# Antibody Fv substitutions against GroES

The target is the co-chaperonin GroES of Streptococcus anginosus.

Target sequence (residues written without a prefix): MLKPLGDRVVLKVEEKEQKVGGFVIAGAGQDATKTAKVVAAGDGIRTLNGELVAPSVKAGDTVLVESHAGIEVKDGEEKYLVVNEANILAIVE

Starting Fv (heavy chain H: and light chain L:, each numbered sequentially): VH: DVQLVESGGGLVQPGGSRKLSCAASGFLFDLYRMHWVRQAPEKGLEWVAYILASGSKTYYADTVKGRFTISRDNPKNTLFLQMTSLRSEDTAMYYCARAEIGVSGIWDGMDVWGAGTTVTVSS VL: DIQLTQSPASLAVSLGQRVTISCRASESVSDDGNDYMQWYQQKPGQPPKLLIYAADNLESGVPARFSGSGSGTDFSLNIHPVEEDDIAMYFCQQDYSGPLTFGGGTKLEIK

Folding the sequences together gives this model.
């Protein structure tokens, strides 16, 4: 399993709802955000004063992230998305 | 390594019941949509059912609706197929399969399959 | 339900030749630039193996002599050059609309 460094977070993108005919509108498939499960979070970033600031998310959280953010990585045959914390918009409750 | 192992097959009488299991290992099972796909002897592939990663929604082929129930136990990394009211037409090799999702949120097919377990429905 | 029709049902070719297998869907399986069509290989006595996803993406570990193409209702799997290891059944599969369906299969043999 990948161990993210710094403020990086490993995500597993969640499935989109299956499309059903009748709602094909220009831009409907161009969502600005997507949801993902946090798989692992880094230990954080040190401030200029040397303090370690941990990410606000933890493994198991469901988060909202910008659709184009991050980098696809593979761990074996599994596909994950690695983002910086700044690309995470919200925890979905 | 990523592995799926089916069990619970065997001989069953028409009208009978049987529960199949699929043990998953080597990946985070609760992040993946899972499928059952069957193949009758000397025939093609037939999709049976799938279940979302959370277990919150299930989908079935018309040929099995009302008779089969797909379920999962995420803490135990196990997928199930409860079969009831079995018919001779249900005789097949039953495979469990993992579906992989791309970073765009669109599924990239069934990338891992078990070796299957055979169910034979006969008097 | 979306029916998938594969052709041919079977064929035998010489080593090194090119094979093209067709899969035709009864209605489009494409939307927003995405093609919801997969190809699987099944060797005798083995489970299916994913070859191609989203019409033309090669699955990791699959030889480059396999390729996929098409969109909408017409899709193809191409194998060139054909090797002895390619003796198998080949299935197309759509996941655009439930229920998920497979084509009837194509049996490839070597002369």
């Amino acid at each position: 399993m990948l161990k993210p460094l710094g403020d990086r977070v490993v995500l597993k993108v969640e499935e989109k709802e299956q499309k059903v005919g009748g709602f094909v509108i220009a831009g409907a498939g161009q969502d600005a955000t997507k949801t993902a499960k946090v798989v692992a979070a880094g230990d954080g970033i040190r401030t200029l004063n040397g303090e370690l600031v941990a990410p606000s998310v933890k493994a198991g959280d469901t988060v909202l992230v910008e659709s184009h953010a991050g980098i696809e990585v593979k761990d074996g045959e599994e596909k994950y998305l690695v983002v910086n914390e700044a690309n995470i918009l919200a925890i979905v409750e | 390594d990523v592995q799926l192992v089916e069990s619970g097959g065997g001989l069953v009488q028409p009208g009978g019941s049987r529960k199949l299991s699929c043990a998953a290992s080597g990946f985070l099972f609760d992040l993946y949509r899972m499928h059952w796909v069957r193949q009758a002897p000397e025939k093609g592939l037939e999709w049976v059912a799938y279940i979302l990663a959370s277990g919150s929604k299930t989908y079935y082929a018309d040929t099995v609706k009302g008779r089969f129930t797909i379920s999962r136990d995420n803490p135990k990394n196990t997928l199930f197929l409860q079969m009831t009211s079995l018919r001779s037409e249900d005789t097949a090799m039953y495979y469990c399969a993992r579906a992989e999702i791309g970073v765009s949120g669109i599924w990239d097919g069934m990338d891992v399959w078990g070796a299957g377990t055979t169910v034979t429905v006969s008097s | 339900d979306i029916q998938l029709t594969q052709s041919p049902a079977s064929l035998a070719v010489s080593l090194g030749q090119r094979v093209t297998i067709s899969c035709r869907a009864s209605e489009s399986v494409s939307d927003d630039g995405n093609d919801y069509m997969q190809w699987y290989q099944q060797k005798p006595g083995q489970p299916p193996k994913l070859l191609i996803y989203a019409a033309d993406n090669l699955e990791s570990g699959v030889p480059a002599r396999f390729s996929g193409s098409g969109s909408g209702t017409d899709f193809s799997l191409n194998i060139h050059p054909v090797e002895e290891d390619d003796i198998a059944m080949y299935f197309c599969q759509q996941d655009y609309s439930g229920p998920l369906t497979f084509g009837g299969g194509t049996k490839l043999e070597i002369k």

All structures and binding effects are computed rather than measured, and may be mistaken.

## CDR-L3 and the heavy-chain loops

If H:Asp111Asn/L:Gly98Val is made, the Fv is predicted to bind better than the starting design. H:Asp111 only grazes Glu77, whereas the neutral asparagine hydrogen-bonds to its backbone. L:Gly98 has no lasting contact, but valine packs against Val20 and forms main-chain hydrogen bonds with Lys19 and Gly21. Either charge removal or the new grip on this target loop could explain the gain. The mutant becomes the incumbent.

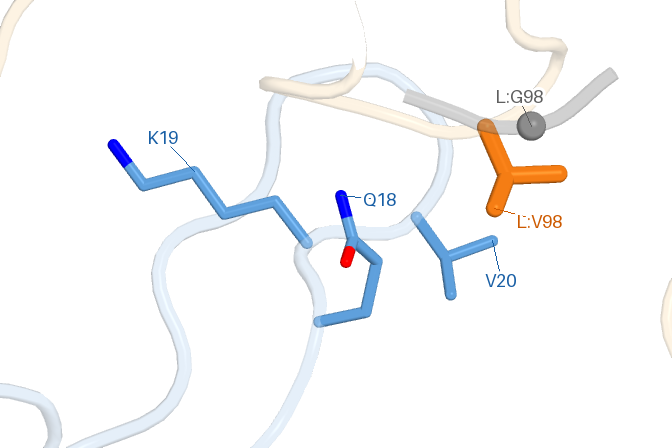
L:Gly98Val beside Gln18, Lys19 and Val20, with the old side chain gray, the new one orange and target residues blue. These views use one predicted model apiece and draw its polar contacts as dashes; the text follows the consensus of the predictions, so the two can differ.

The H:Tyr32Phe/H:Asp108Glu/L:Tyr96Leu mutant probably binds better than the incumbent, according to the prediction. H:Phe32 loses the hydroxyl's bond to Lys12 but still rests on Lys12 and Glu78. The longer H:Glu108 keeps the salt bridge to Lys79 and adds packing, while L:Leu96 gives up the tyrosine's hold on Lys19. With so much lost, the contacts do not readily explain the gain. All three substitutions are carried forward.

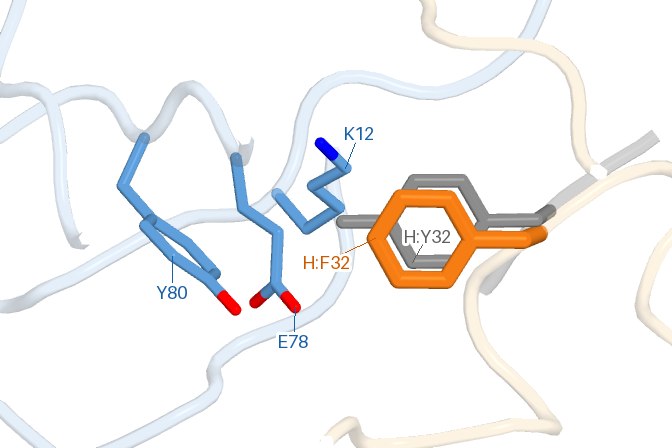
H:Tyr32Phe with Lys12, Glu78 and Tyr80.

Predicted engagement of the target intensifies with H:Leu52Arg/H:Ala99Gln. In CDR-H2, leucine scarcely reaches Glu15, whereas arginine lies against it, forms salt bridges with Glu15 and Glu17, and hydrogen-bonds to the Lys16 backbone. H:Arg33 and H:Tyr50 gain contact with Gln18, although H:Trp107 leaves Glu15. A long cation suits this acidic stretch and is the likelier cause, since neither residue at H:99 holds the target. This mutant is the new incumbent.

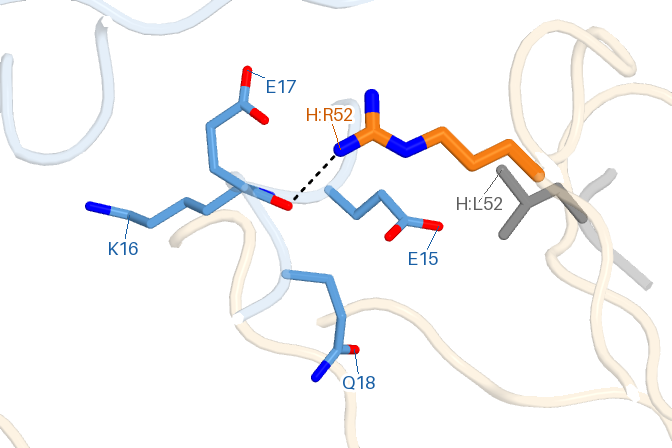
H:Leu52Arg with Glu15, Lys16, Glu17 and Gln18.

## CDR-H1 and neighboring loops

With H:Leu31Phe/L:Leu96Gln, the Fv is expected to bind worse. H:Phe31 retains the leucine's packing on Lys12 and Lys37 and extends to Val39. In the incumbent, L:Leu96 now lies against Lys19; glutamine keeps its main-chain bond to Gln18 but loses that packing, which may outweigh the added contact. The incumbent stands.

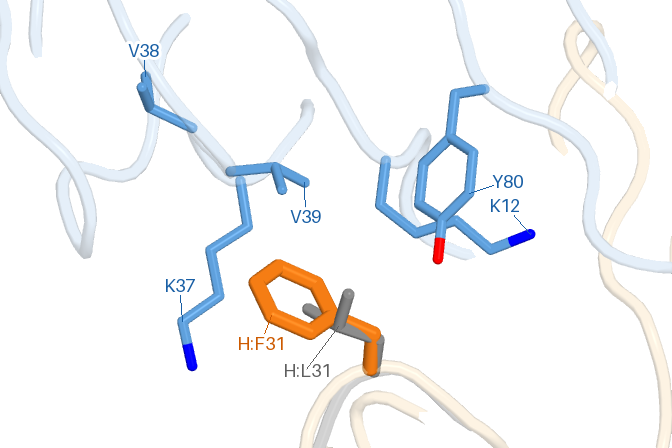
H:Leu31Phe with Lys12, Lys37 and Val39.

The H:Glu100Gln/H:Val103Asn mutant is predicted to bind far worse and is dropped. In CDR-H3, H:Gln100 trades the salt bridge to Lys12 for neutral hydrogen bonds. H:Val103 sits against Glu72 and Leu81, while asparagine touches Val13, Tyr80 and Leu81 and bonds to the target backbone. The new bonds may not repay the lost ion pair and the cost of burying a polar amide.

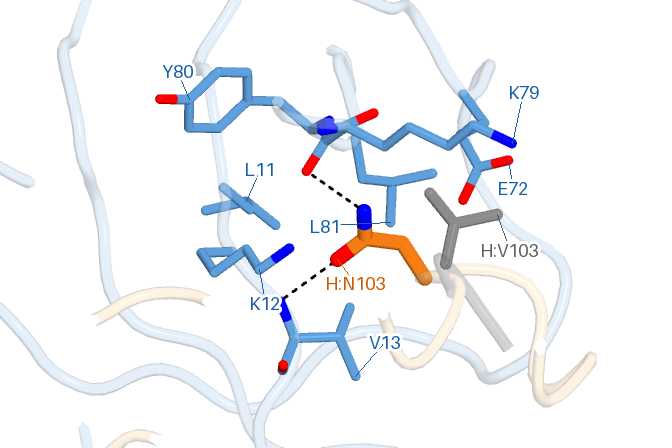
H:Val103Asn with Val13, Glu72, Lys79, Tyr80 and Leu81.

Modelled engagement wanes sharply with H:Arg33Phe/L:Ser97Arg, which is not retained. H:Arg33 pairs with Glu15 and hydrogen-bonds to Gln18, whereas phenylalanine merely rests on Glu15. The small L:Ser97 bonds to the backbone of Gly21 and Gly22, but arginine only brushes Gly22. Both positions lose well-matched polar contacts, so either could be responsible.

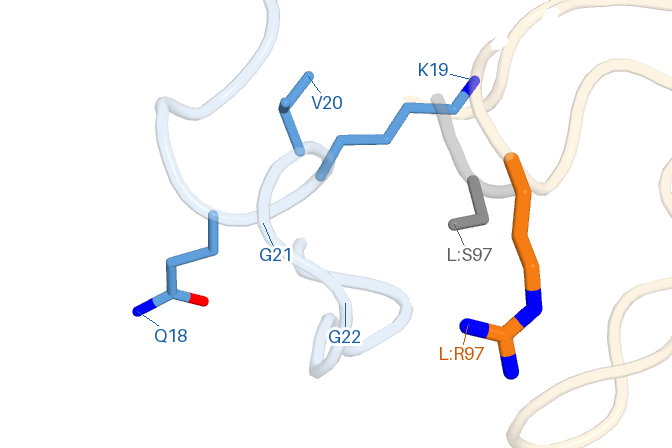
L:Ser97Arg beside the loop from Gln18 to Gly22.

If H:Phe27Tyr/L:Tyr53Asn/L:Asp95Glu is introduced, predicted binding is worse, and the incumbent stays. H:27 remains marginal to Glu78, and L:95 keeps its main-chain bond to Gln18. The clearest change is at framework position L:53, where asparagine, probably too short, loses the tyrosine's hydrogen bond to Lys79. CDR-H3 also loses contacts with Lys12 and Lys16.

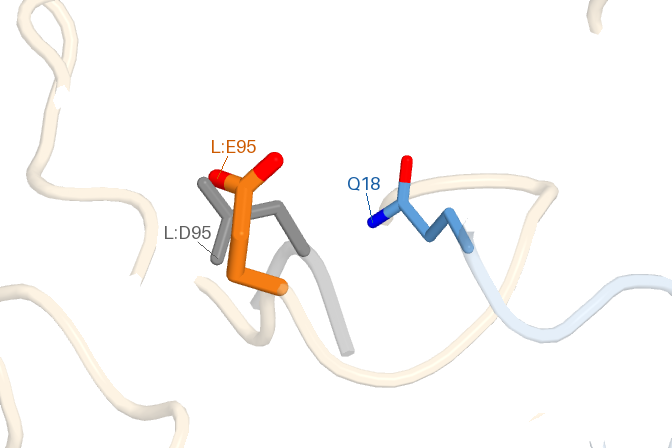
L:Asp95Glu with Gln18.

## CDR-H2 and CDR-H3

The H:Phe32Leu/H:Arg52Val mutant binds far worse in the model and is set aside. H:Leu32 hardly touches Lys12 and leaves Glu78, while H:Val52 cannot reproduce the arginine's salt bridges or backbone bond. The Fv shifts on the target, and H:Arg33 and H:Tyr50 release Gln18, suggesting that one or both replaced residues help to position it.

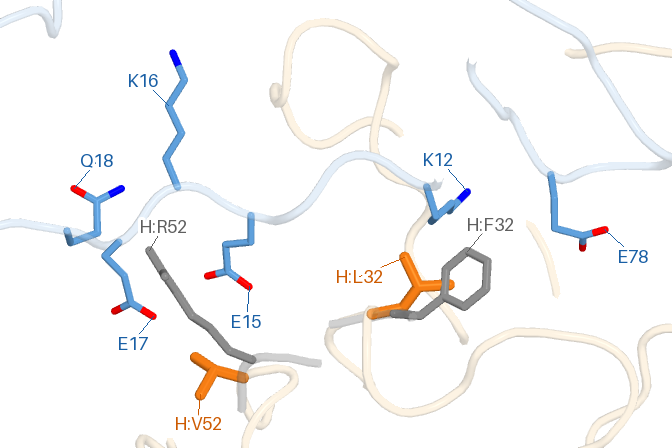
H:Arg52Val and H:Phe32Leu with Lys12, Glu15, Glu17 and Glu78.

Computed engagement falls steeply with H:Arg52His/H:Gly105Tyr/H:Trp107Lys, leaving the incumbent in place. H:His52 touches Glu15 without forming salt bridges. H:Tyr105 spreads over Val13, Glu15, Lys16 and Lys34 but loses the glycine's main-chain bond to Lys16. H:Lys107 replaces the indole's packing along Lys16, Glu17 and Gln18 with a hydrogen bond to Gln18. Added bulk apparently does not compensate for these losses.

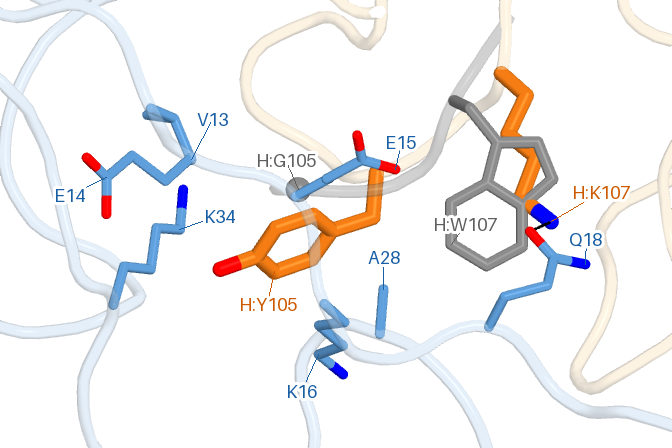
H:Gly105Tyr and H:Trp107Lys with Val13, Glu15, Lys16, Gln18 and Lys34.

If H:Arg52Gly/H:Val103Ile/H:Trp107His is made, binding is predicted to be worse, and the incumbent is kept. H:Ile103 preserves the valine's contacts with Lys34, Glu72 and Leu81. The deficit more plausibly comes from H:Gly52, which has no side chain to pair with the glutamates, or H:His107, which bonds to Gln18 but loses the larger ring's packing.

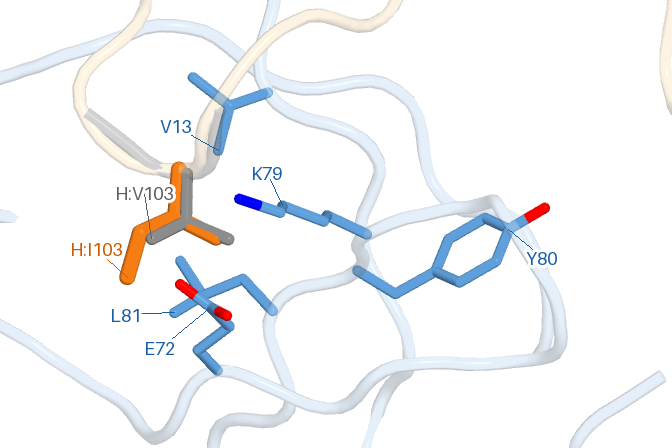
H:Val103Ile with Val13, Glu72 and Leu81.

The H:Val103Leu/H:Trp107Leu mutant probably binds worse, by the same prediction, and is not adopted. H:Leu103 also keeps the valine's contacts, whereas H:Leu107 settles on Glu15 instead of covering Lys16 through Gln18. H:Arg52 is intact here, which strengthens the inference that the broad tryptophan ring matters in its own right.

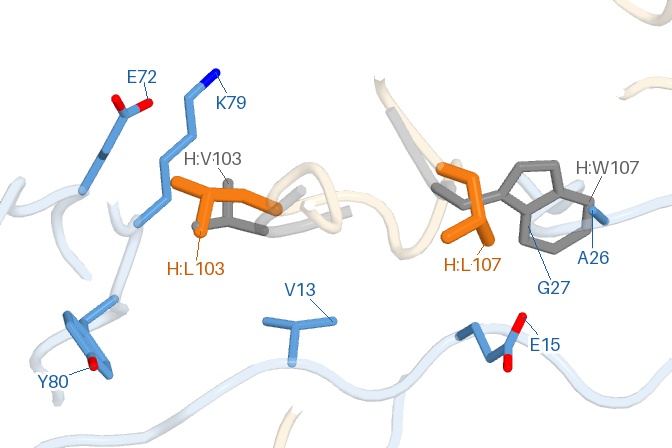
H:Val103Leu and H:Trp107Leu with Val13, Glu15, Glu72 and Tyr80.

## The Glu15–Gly22 loop and its flanks

Predicted engagement weakens greatly with H:Ile101Phe/L:Val98Gly, which is discarded. H:Phe101 extends the isoleucine's packing from Glu15 to Val13 and Glu14, but loses its main-chain bond to Lys12. Restoring glycine at L:98 removes the contacts from Gln18 to Gly21, and the Fv moves on the target. This fits an anchoring role for valine, although the bulkier H:Phe101 may contribute.

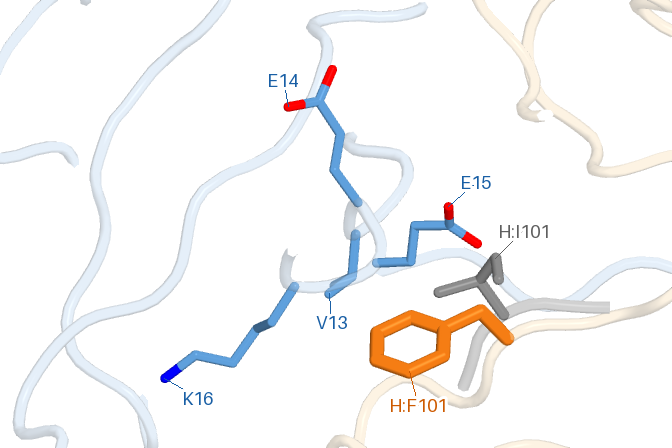
H:Ile101Phe with Val13, Glu14, Glu15 and Lys16.

Given H:Ser104His/L:Val98Tyr, the Fv is expected to bind worse, so the incumbent remains. H:104 makes only glancing contacts as either residue. L:Tyr98 still touches Gln18 but loses the Val20 packing and the main-chain bonds to Lys19 and Gly21. The ring may be too large to let the backbones meet.

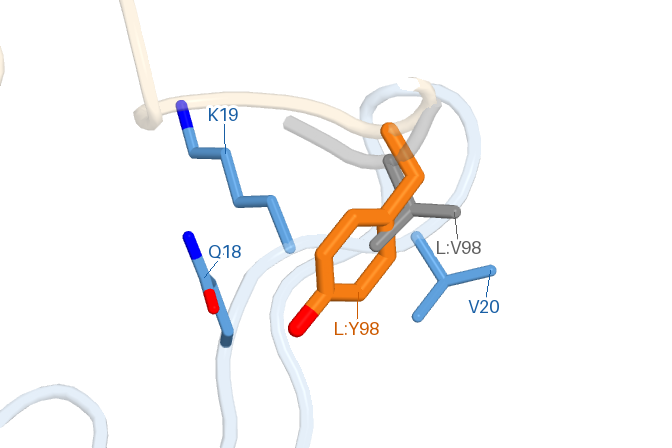
L:Val98Tyr with Gln18, Lys19 and Val20.

The H:Phe32Leu/H:Tyr59Gly/L:Ser60Pro mutant is computed to bind far worse and is not kept. H:Leu32 again loses the packing on Lys12 and Glu78, and H:Gly59 removes the ring lying against Val20. L:Pro60 reaches Lys74, whereas serine only grazed Glu77. Both H:Leu32 mutants shift position, hinting that an aromatic residue there steadies the complex, though neither isolates the effect.

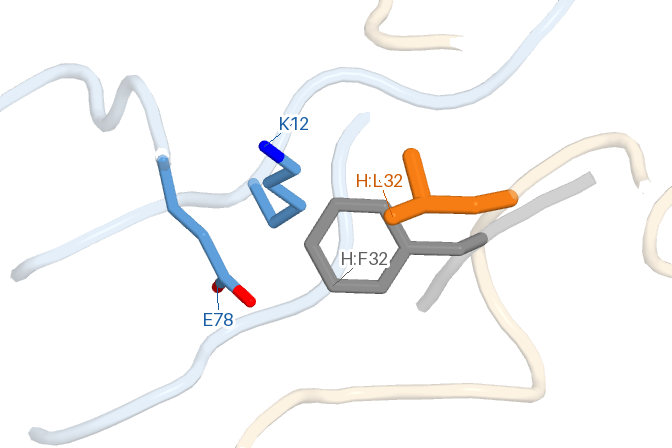
H:Phe32Leu with Lys12 and Glu78.

Modelled engagement drops markedly with H:Arg33Asn/L:Asp95His/L:Leu96Trp, and the incumbent holds. H:Asn33 reduces the Glu15 salt bridge to a hydrogen bond and misses Gln18. L:His95 and L:Trp96 lose their predecessors' main-chain bonds to Gln18, and the tryptophan leaves Lys19. H:Tyr50 also lets go of Gln18, so the collective release of this residue may explain the decline.

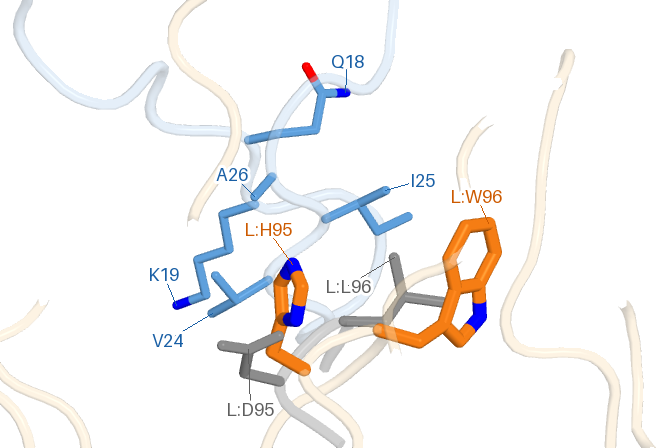
L:Leu96Trp and L:Asp95His with Gln18, Lys19 and Val24.

If L:Asp95Ser/L:Val98Thr is made, predicted binding is far worse, and neither substitution is retained. Both positions keep their main-chain bonds, but L:Thr98 loses the valine's packing on Gln18 and Val20, and H:Trp107 leaves Lys16 and Glu17. Replacing a methyl with a hydroxyl may suit Val20 poorly, and L:Ser95 removes a charge, yet the contacts only partly explain so large a decline.

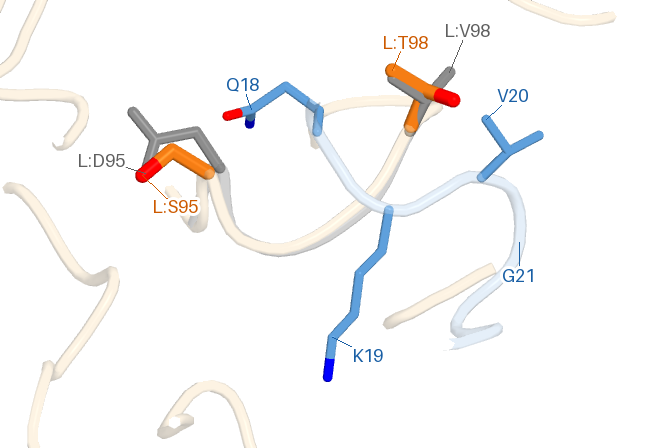
L:Val98Thr and L:Asp95Ser with Gln18, Lys19, Val20 and Gly21.

The H:Phe27Trp/H:Arg52Leu mutant is predicted to bind far worse and is dropped. H:27 stays at the fringe of Glu78. Leucine, restored at H:52, packs on Glu15 but offers no salt bridges or bond to Lys16. With little else changed at the interface, this supports the inferred value of the arginine.

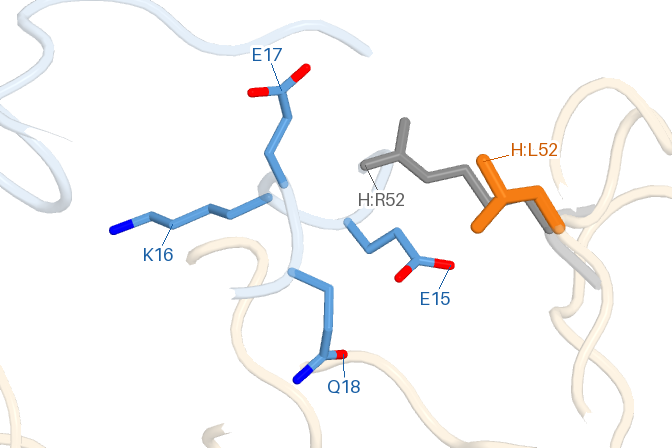
H:Arg52Leu with Glu15, Lys16, Glu17 and Gln18.

## The interface as a whole

The best design overall carries H:Tyr32Phe/H:Leu52Arg/H:Ala99Gln/H:Asp108Glu/H:Asp111Asn/L:Tyr96Leu/L:Gly98Val. It is predicted to bind far better than the starting Fv, with a confidently modelled interface.

Final sequence: VH: DVQLVESGGGLVQPGGSRKLSCAASGFLFDLFRMHWVRQAPEKGLEWVAYIRASGSKTYYADTVKGRFTISRDNPKNTLFLQMTSLRSEDTAMYYCARQEIGVSGIWEGMNVWGAGTTVTVSS VL: DIQLTQSPASLAVSLGQRVTISCRASESVSDDGNDYMQWYQQKPGQPPKLLIYAADNLESGVPARFSGSGSGTDFSLNIHPVEEDDIAMYFCQQDLSVPLTFGGGTKLEIK

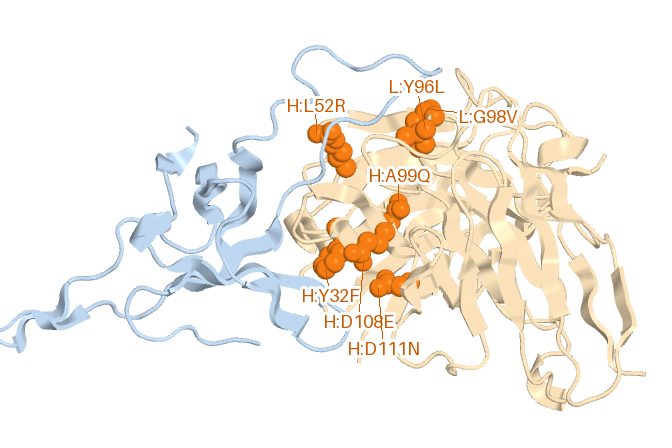
The whole final complex, with the target pale blue, the Fv pale orange and side chains that differ from the start as orange spheres.

Because every mutant combines substitutions, individual preferences remain inferences. The predictions favor complementary charge: arginines at H:33 and H:52 facing Glu15 and Glu17, and glutamates at H:100 and H:108 facing Lys12 and Lys79. The incumbent also pairs H:Lys57 with Glu17, H:Arg98 with Glu78 and L:Asp31 with Lys19, although these positions are untested.

Along Gln18 to Gly22, the predictions favor a close-fitting CDR-L3 that bonds to the target backbone, with aspartate at L:95, leucine at L:96, a small hydroxyl at L:97 and a compact hydrophobe, valine, at L:98. Aromatic rings are preferred at H:32 against Lys12 and Glu78, at H:59 against Val20, at H:107 along Lys16 to Gln18, and at L:53, where tyrosine reaches Lys79. An aliphatic residue suits H:103 beside Leu81.

The changes to avoid, on these predictions, are neutralizing the salt bridges, shrinking those rings, placing polar groups at H:103 or L:98, and adding bulk at H:101, H:105 or the tip of CDR-L3, where main-chain bonds appear to need a close approach.